# Mutating a minibinder against an actinomycete sulfurtransferase

A histidine sat at the middle of this site, on a target helix lined with small and aliphatic side chains, with a phenylalanine in a loop nearby. The target was a sulfurtransferase from Actinomycetes, possibly a single domain of it, and the binder was an 89-residue helical miniprotein.

Target sequence: MGADALERVAVVVDARAPERFRGEAEPVDPVAGHVPGAVNVDTARNLDNHGHFRGAAELRELYAGVGATEGADVAAYCGSGVTATHDILAMEVAGIHSALFASSWSGWVADPEHPVERG

Starting binder: SRKELVEEVAKVFYEEPGLLENFKKIDKVANKYGAPKTKKEYVKMYKDMKKAGVNKKVLKGTQALGLWYNGDLSAKTIKELRKELKKIN

Backbone model:
């Protein structure tokens, strides 16, 4: 999906590390922060304490905690559109359909008119 | 179908230890490319992930998801990706 479509999505999931999300570190792109209104679920949170992918019930609870539930209109992004697919997989395991914002943070900040949120 | 592809990739991920380290390697390499725009850029990116030591099963699963969600994949391409995933499962 494109950047214009994100404005119509009820839940936007940022799959990056929390410090990139908050705008405290940005080693890749010239602008730090996240898409306004996005929620953060780092891909590492999909894994349990043993490094295994969590089961459906745990993932459902995790994503419900950020408002991503079955039937919700959900999109995910990351820095470059690759690792966000791991959050999308986790949501599919949980019974939640989501779409990829493929150009992700790098694509978002390439247009200087796009707003940025930090924190 | 999308559901069948997701189930095949999930099976790979549930069976592989060390996912966190592999996800970190994938992310580190992907960030060097930003948002790839061409097939050549995607191919180079995935080659670099392999060279960085990403587990072959995790990498194939990540490629399959990326191709599915990034664009208009033909039914033939999806069928081929599923065959590759089944061979490594």
């Amino acid at each position: 999906m494109g950047a214009d479509a994100l404005e119509r999505v009820a839940v936007v999931v940022d799959a990056r590390a929390p410090e990139r999300f908050r705008g405290e570190a940005e080693p890749v792109d010239p602008v730090a922060g996240h898409v306004p209104g996005a929620v953060n679920v780092d891909t590492a949170r999909n894994l349990d304490n043993h490094g295994h992918f969590r089961g459906a019930a745990e993932l459902r609870e995790l994503y419900a905690g950020v408002g991503a539930t079955e039937g919700a209109d959900v999109a995910a992004y990351c820095g470059s559109g690759v690792t966000a697919t791991h959050d999308i997989l986790a949501m599919e395991v949980a019974g939640i359909h989501s779409a990829l914002f493929a150009s992700s943070w790098s694509g978002w900040v390439a247009d200087p008119e796009h707003p940025v949120e930090r924190g | 179908s999308r559901k069948e592809l997701v189930e095949e990739v999930a099976k790979v991920f549930y069976e592989e230890p060390g996912l966190l380290e592999n996800f970190k390697k994938i992310d580190k390499v992907a960030n060097k490319y930003g948002a790839p725009k061409t097939k050549k850029e995607y191919v180079k990116m995935y080659k670099d992930m392999k060279k960085a030591g990403v587990n072959k099963k995790v990498l194939k699963g990540t490629q399959a998801l990326g191709l599915w969600y990034n664009g208009d994949l033909s039914a033939k391409t999806i069928k081929e990706l599923r065959k590759e995933l089944k061979k490594i499962n």

Nothing was tested at the bench, so every structure and every effect on binding here was a model's prediction. Each candidate was built on, and compared with, the best design so far, called the reference. Mutated residues always belonged to the binder.

## Serine in place of Ala10, valine in place of Phe13, phenylalanine in place of Leu20, histidine in place of Phe23

Both phenylalanines lay against the target's Phe53 and His86, with Phe13 also reaching Leu89 and Phe23 reaching Leu47. Leu20 covered target Ala44 and Leu47, while Ala10 grazed Leu89 and Val93.

The candidate scored far below the reference and could not be docked with confidence. Losing both phenyl rings probably disrupted the hydrophobic center, though no mutation was isolated.

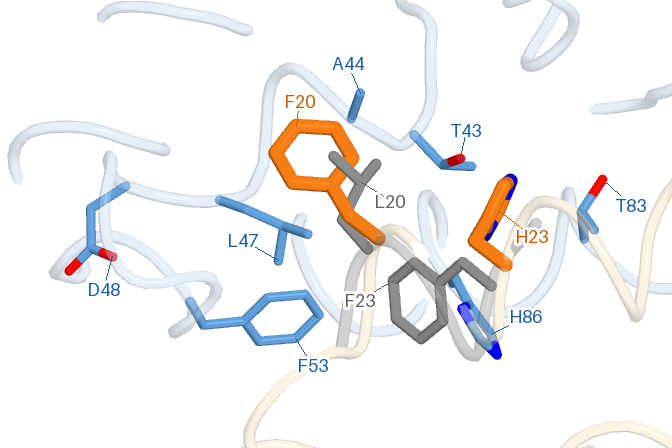
Histidine in place of Phe23 and phenylalanine in place of Leu20, with old side chains gray, new ones orange, and target residues, including Leu47, Phe53 and His86, blue. Dashes in these pictures mark polar contacts in a single prediction; a bond that most other predictions lack is treated as absent in the text.

## Phenylalanine in place of Leu19, tyrosine in place of Phe23, glutamate in place of Asp27, lysine in place of Asn31

All four lay along the binder's second helix. Leu19 shared the target's Leu47 and Phe53 with Phe23, Asp27 hydrogen-bonded to target Thr83, and Asn31 touched target Val28.

Predicted binding weakened sharply, and no reliable complex emerged. Each replacement was larger, so crowding was one possible cause.

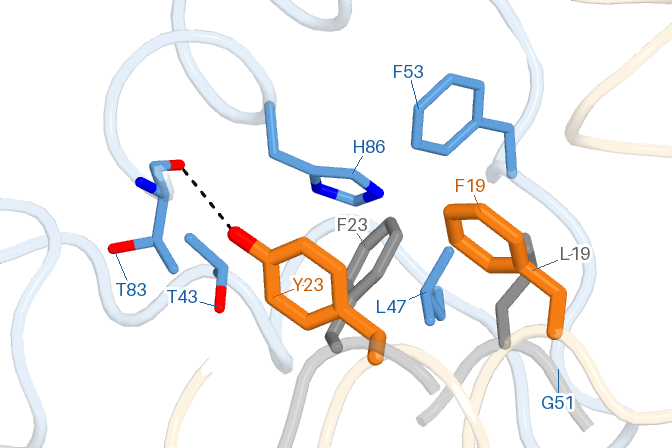
Tyrosine in place of Phe23 and phenylalanine in place of Leu19, near target Leu47, Phe53 and His86.

## Methionine in place of Phe13, isoleucine in place of Leu20, leucine in place of Phe23, leucine in place of Ile26

Phe13, Leu20 and Phe23 together spanned the target from Ala44 and Leu47 to Phe53, His86 and Leu89. Ile26 only brushed target Val82, Thr83 and His86.

This set scored far below the reference, with the binder's placement uncertain. Every replacement was hydrophobic, which suggested that shape mattered as well as greasiness.

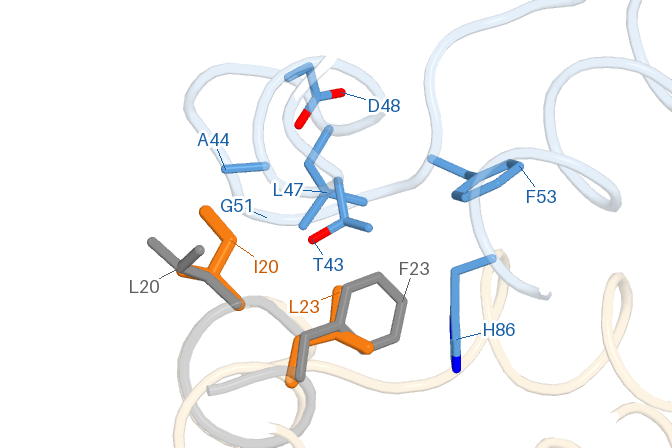
Leucine in place of Phe23 and isoleucine in place of Leu20, beside target Ala44, Leu47 and Phe53.

## Alanine in place of Leu19, glutamate in place of Asp27, tyrosine in place of Met45, glutamate in place of Asn70

On the target, Leu19 met Leu47 and Phe53, Asp27 bonded to Thr83, and Met45, from the third helix, rested on Val82. Asn70 skimmed Gly81, Leu100 and Ala102.

The mutations were predicted to weaken binding greatly. With no trustworthy arrangement to inspect, lost leucine packing, a bulky tyrosine and the glutamates all remained suspects.

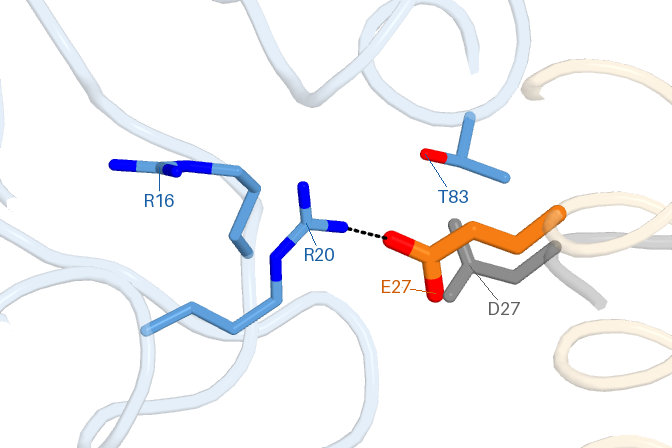
Glutamate in place of Asp27, with target Arg16, Arg20 and Thr83.

## Aspartate in place of Tyr14

Tyr14, near the end of the first helix, leaned on the target's Phe53 and Arg54 and hydrogen-bonded to the Arg54 backbone.

The candidate scored about level with the reference and was not kept. Asp14 gave up those contacts and made a backbone hydrogen bond to target His52, so the ring appeared dispensable.

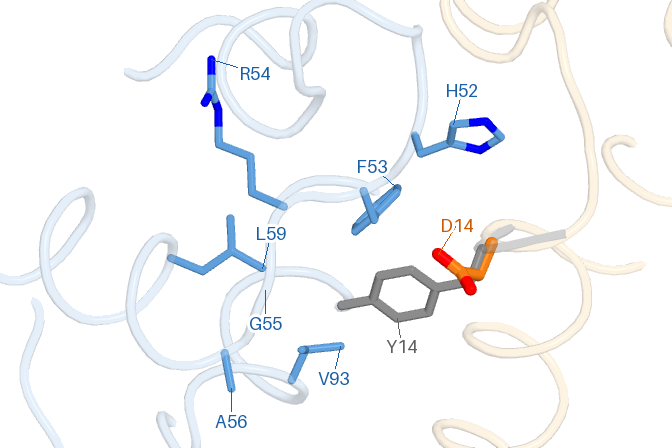
Aspartate in place of Tyr14, by target His52, Phe53 and Arg54.

## Tyrosine in place of Leu65

From the fourth helix, Leu65 fitted against the target's Thr85 and Leu89.

Tyrosine was predicted to weaken binding. It kept both contacts and added target Ile88, while the binder's Ala30 gained a backbone hydrogen bond to target Ser80. Those gains did not explain the loss; perhaps the rigid ring suited this aliphatic surface less well.

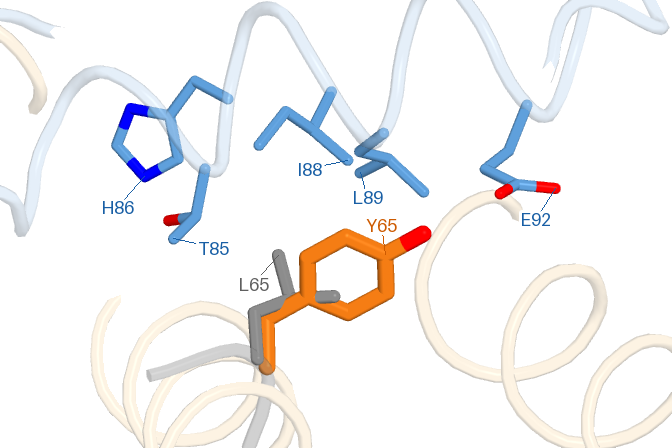
Tyrosine in place of Leu65, against target Thr85, Ile88 and Leu89.

## Arginine in place of Tyr14

The tyrosine still lay on target Phe53 and Arg54, bonded to the latter's backbone.

This candidate scored far above the reference and replaced it. Arg14 kept only the Phe53 contact, and the binder's Phe23 lost its own, so the contacts left the gain unexplained. Arginine can lay its long, positively charged side chain along an aromatic ring, which might have been the advantage over both tyrosine and aspartate.

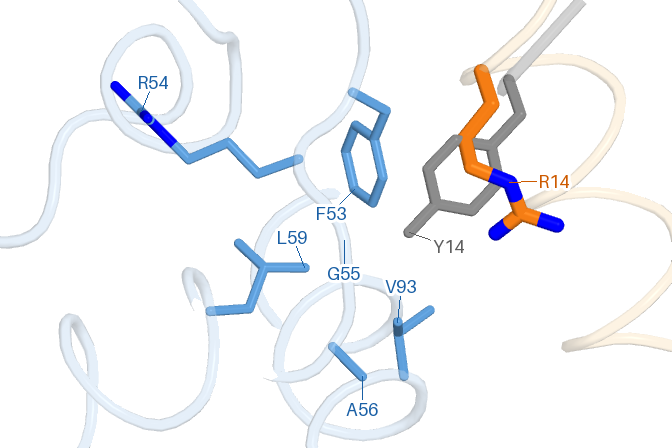
Arginine in place of Tyr14, near target Phe53 and Arg54.

## Aspartate in place of Arg2, isoleucine in place of Val9, isoleucine in place of Asp72, leucine in place of Ile88

Arg2 formed a salt bridge with target Glu92, Val9 touched target Leu89, and Asp72 hydrogen-bonded to the backbone of target Met1. The binder's Ile88 had no lasting partner on the target.

Predicted binding fell steeply. Ile9 still met Leu89, but Asp2, Ile72 and Leu88 made no persistent contact, and the binder's Tyr69 lost its hydrogen bond to Glu92. Reversing the charge near that glutamate plausibly contributed.

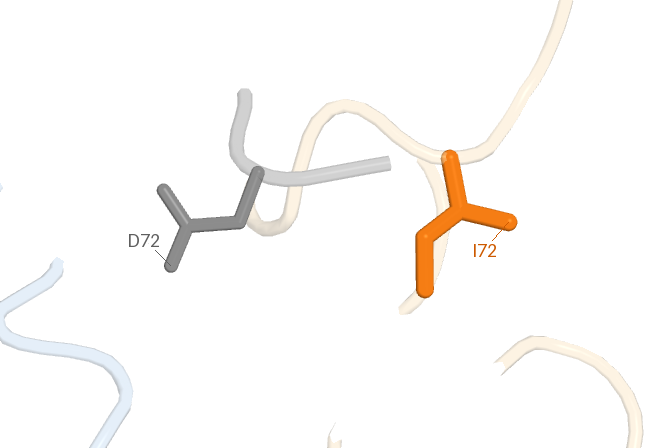
Isoleucine in place of Asp72, with the old binder laid onto the new pose and no target residue close enough to draw.

## Phenylalanine in place of Arg14, tyrosine in place of Leu19, asparagine in place of Phe23, serine in place of Asp27

Arg14 and Leu19 both touched the target's Phe53, Leu19 and Phe23 shared its Leu47, and Phe23 also met His86. Asp27 now hardly reached target Thr83.

The result scored far below the reference and gave no dependable binding geometry. A small polar amide at position 23 was a likely liability, although it came with three other mutations.

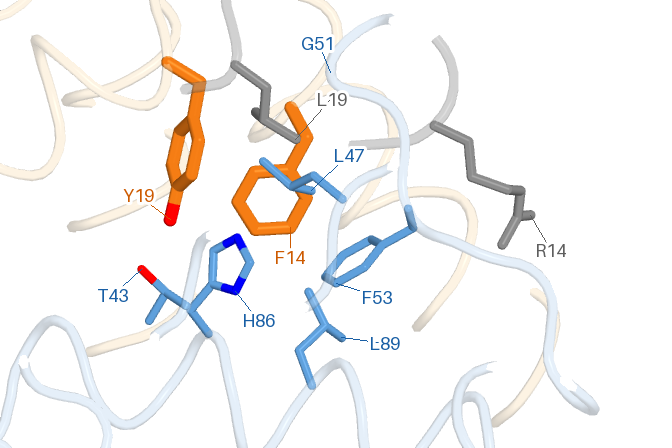
Tyrosine in place of Leu19 and phenylalanine in place of Arg14, around target Leu47 and Phe53.

## Glutamine in place of Arg2, isoleucine in place of Glu16, asparagine in place of Leu20, phenylalanine in place of Ile26

Arg2 paired with target Glu92, and Leu20 covered target Ala44 and Leu47. Glu16 was at the fringe of target His52, as Ile26 was of Val82, Thr83 and His86.

Together these were predicted to weaken binding severely, leaving the docking unresolved. Asparagine may have been too polar for the leucine's seat, or phenylalanine too large for the isoleucine's.

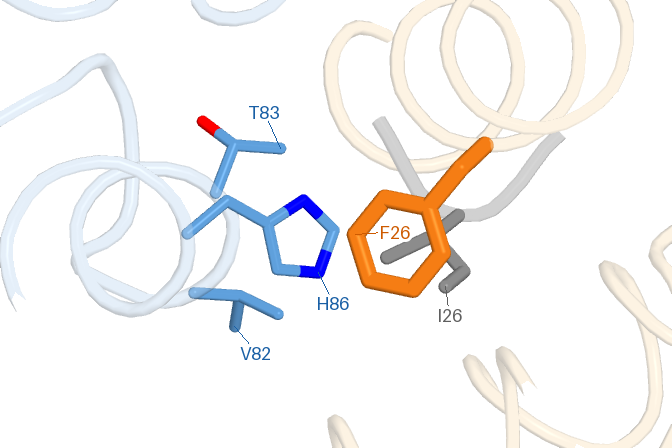
Phenylalanine in place of Ile26, beside target Val82, Thr83 and His86.

## Lysine in place of Gly34, phenylalanine in place of Tyr46, isoleucine in place of Gly66, serine in place of Trp68

Gly34, in a loop, made a backbone hydrogen bond to target Ser80, and Gly66 barely met target Thr85. Neither Tyr46 nor Trp68 held a contact with the target.

The candidate scored above the reference, and all four mutations were carried forward. Lys34 lay along target Val28 and hydrogen-bonded to its backbone, Ile66 reached target Val82, and Phe46 and Ser68 stayed off the interface. The binder's Phe13 gained a main-chain hydrogen bond with target Phe53, while Arg2 lost its salt bridge. Filling space beside two valines was a reasonable explanation, but no one mutation could be credited.

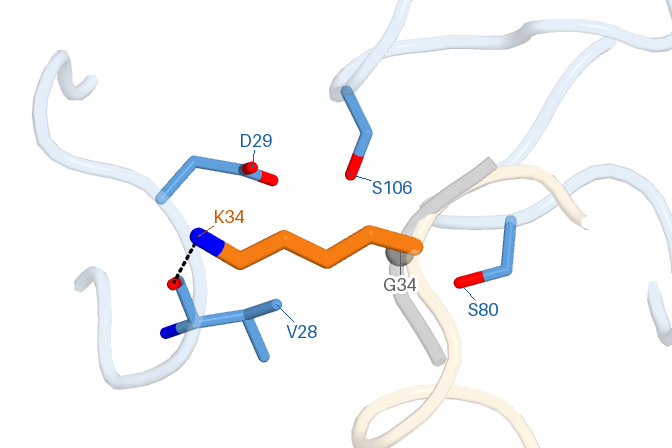
Lysine in place of Gly34, near target Val28, Asp29 and Ser80.

## Serine in place of Asn31

Asn31 rested on the target's Val28.

Predicted binding was essentially unchanged, and the reference stood. Ser31 kept the contact, while the binder's Lys34 traded its hydrogen bond to Val28 for a backbone bond to target Ser80. Either small polar residue seemed adequate here.

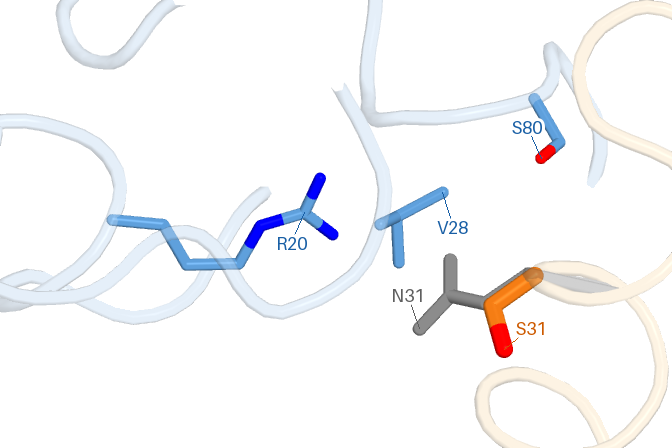
Serine in place of Asn31, with target Arg20, Val28 and Ser80.

## Glutamine in place of Arg14, alanine in place of Leu19, glutamine in place of Leu20, asparagine in place of Ala30

Arg14 touched target Phe53 and made a backbone bond to His52, and the leucines covered target Ala44, Leu47 and Phe53. Ala30 sat on target Val82, its backbone bonded to Ser80.

This combination scored below the reference. Gln14 kept the arginine's contacts and added a hydrogen bond to the target's Arg54 backbone. Ala19 lost its packing but bonded to target Gly51 through the main chain, Gln20 kept only Leu47, and Asn30 merely grazed its neighbors. The new hydrogen bonds apparently did not repay what was lost.

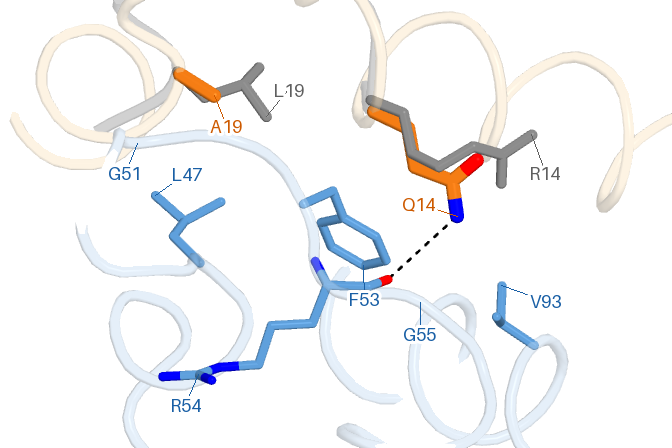
Glutamine in place of Arg14 and alanine in place of Leu19, near target Leu47, Gly51, Phe53 and Arg54.

## Proline in place of Asp27

Asp27, within the second helix, made only glancing contact with target Thr83.

Proline was predicted to weaken binding. It did settle onto Thr83, and the binder's Phe23 gained target Thr43 and Phe53. However, Leu20 left target Ala44, and Phe13 and Lys34 lost their hydrogen bonds to the target backbone. Lacking an amide hydrogen, proline may have distorted the helix.

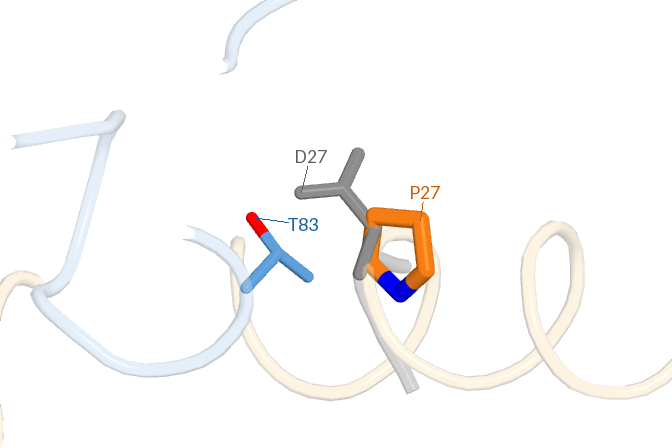
Proline in place of Asp27, next to target Thr83.

## Methionine in place of Val6, aspartate in place of Ala10, histidine in place of Pro17, aspartate in place of Thr62

Val6 lay on the target's Leu89 and Glu92, and Thr62 hydrogen-bonded to its His86. Ala10 brushed target Leu89 and Val93, and Pro17 brushed His52.

The candidate scored far below the reference. Asp62 kept the histidine bond, Met6 retained only Leu89, His17 had no stable contact, and Asp10 pressed on Val93. Binder Val9 lost its packing, and Phe13 and Arg14 their backbone bonds. Placing carboxylates among hydrophobic side chains probably cost favorable contact with water.

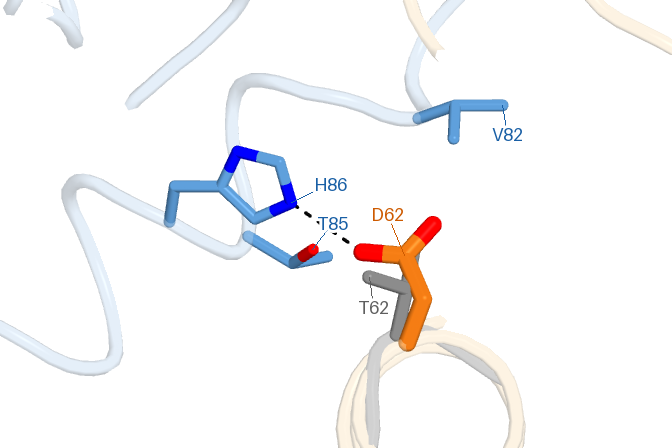
Aspartate in place of Thr62, by target Val82, Thr85 and His86.

## Tryptophan in place of Val9, tryptophan in place of Phe13, methionine in place of Arg14, tryptophan in place of Leu19

Val9 touched target Leu89, while the other three converged on target Phe53. Phe13 also met the target's His86 and Leu89, and Leu19 its Leu47.

A large loss of binding was predicted. Trp13 and Met14 kept their packing but lost their backbone hydrogen bonds, Trp9 scarcely reached Leu89, and Trp19 no longer met Phe53. The indoles may have been too bulky, and the arginine's charge was gone too.

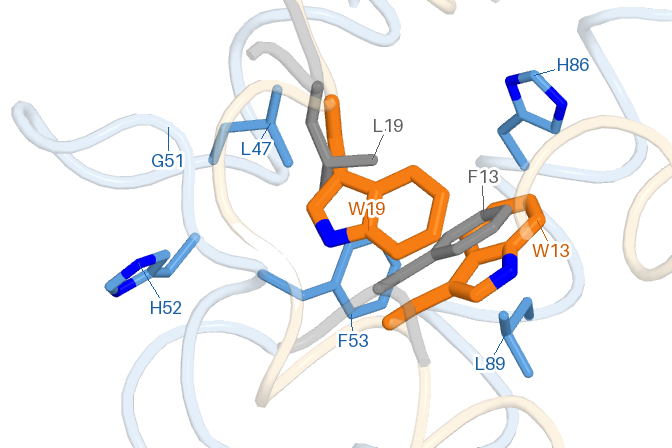
Tryptophan in place of both Phe13 and Leu19, around target Leu47, Phe53, His86 and Leu89.

## Aspartate in place of Glu15, asparagine in place of Leu19, alanine in place of Asn31, alanine in place of Ile66

On the target, Glu15 skirted His52, Leu19 bridged Leu47 and Phe53, Asn31 met Val28, and Ile66 met Val82.

These mutations scored far below the reference. Asp15 still skirted His52, Ala66 still touched Val82, and Ala31 only brushed target Arg20 and Val28. Asn19 kept Leu47 and hydrogen-bonded to the target's Gly51 backbone, but lost Phe53. Binder Val9, Arg14 and Leu20 also lost packing, suggesting that the hydrophobic cluster had loosened despite new contacts from Pro17 and Phe23.

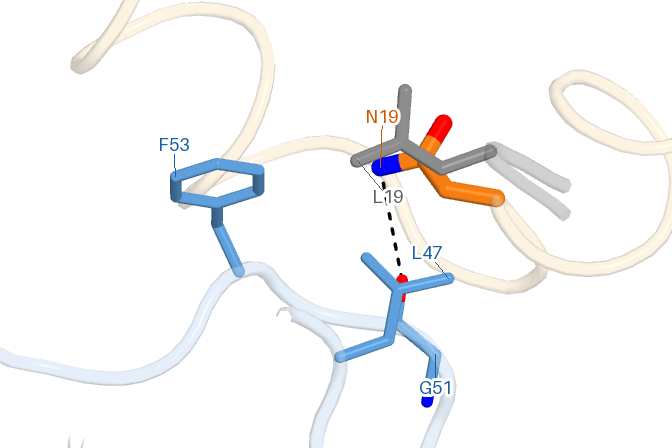
Asparagine in place of Leu19, among target Leu47, Gly51 and Phe53.

## The best design and what the target favored

The best design carried arginine in place of Tyr14, lysine in place of Gly34, phenylalanine in place of Tyr46, isoleucine in place of Gly66 and serine in place of Trp68. It scored far above the start, with a confidently predicted interface.

Final binder: SRKELVEEVAKVFREEPGLLENFKKIDKVANKYKAPKTKKEYVKMFKDMKKAGVNKKVLKGTQALILSYNGDLSAKTIKELRKELKKIN

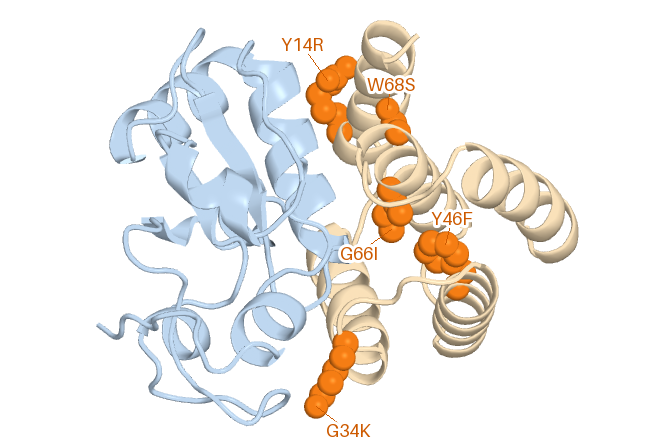
The final complex, with the target pale blue, the binder pale orange and the side chains that differ from the start as orange spheres.

The predictions favored a closely fitted hydrophobic center, with binder Phe13, Leu19, Leu20 and Phe23 over the target's Leu47, Phe53, His86 and Leu89. These were only ever mutated in groups, but every such group scored lower. Arginine at position 14, beside target Phe53, was the clearest single preference.

Around that center, the models favored aliphatic binder residues: Val6, Val9 and Leu65 on target Leu89, and Ala30, Met45 and Ile66 on target Val82. Binder Lys34, Thr62, Tyr69 and Asp72 supplied hydrogen bonds to the target's Val28 backbone, His86, Glu92 and Met1 backbone, respectively, while position 31 accepted asparagine or serine.

The predictions argued directly against proline at binder position 27 and tyrosine at 65. Less directly, they disfavored polar or oversized residues in the center and new carboxylates facing the target's His86, Glu92 or Val93. Extra contacts alone did not ensure stronger predicted binding.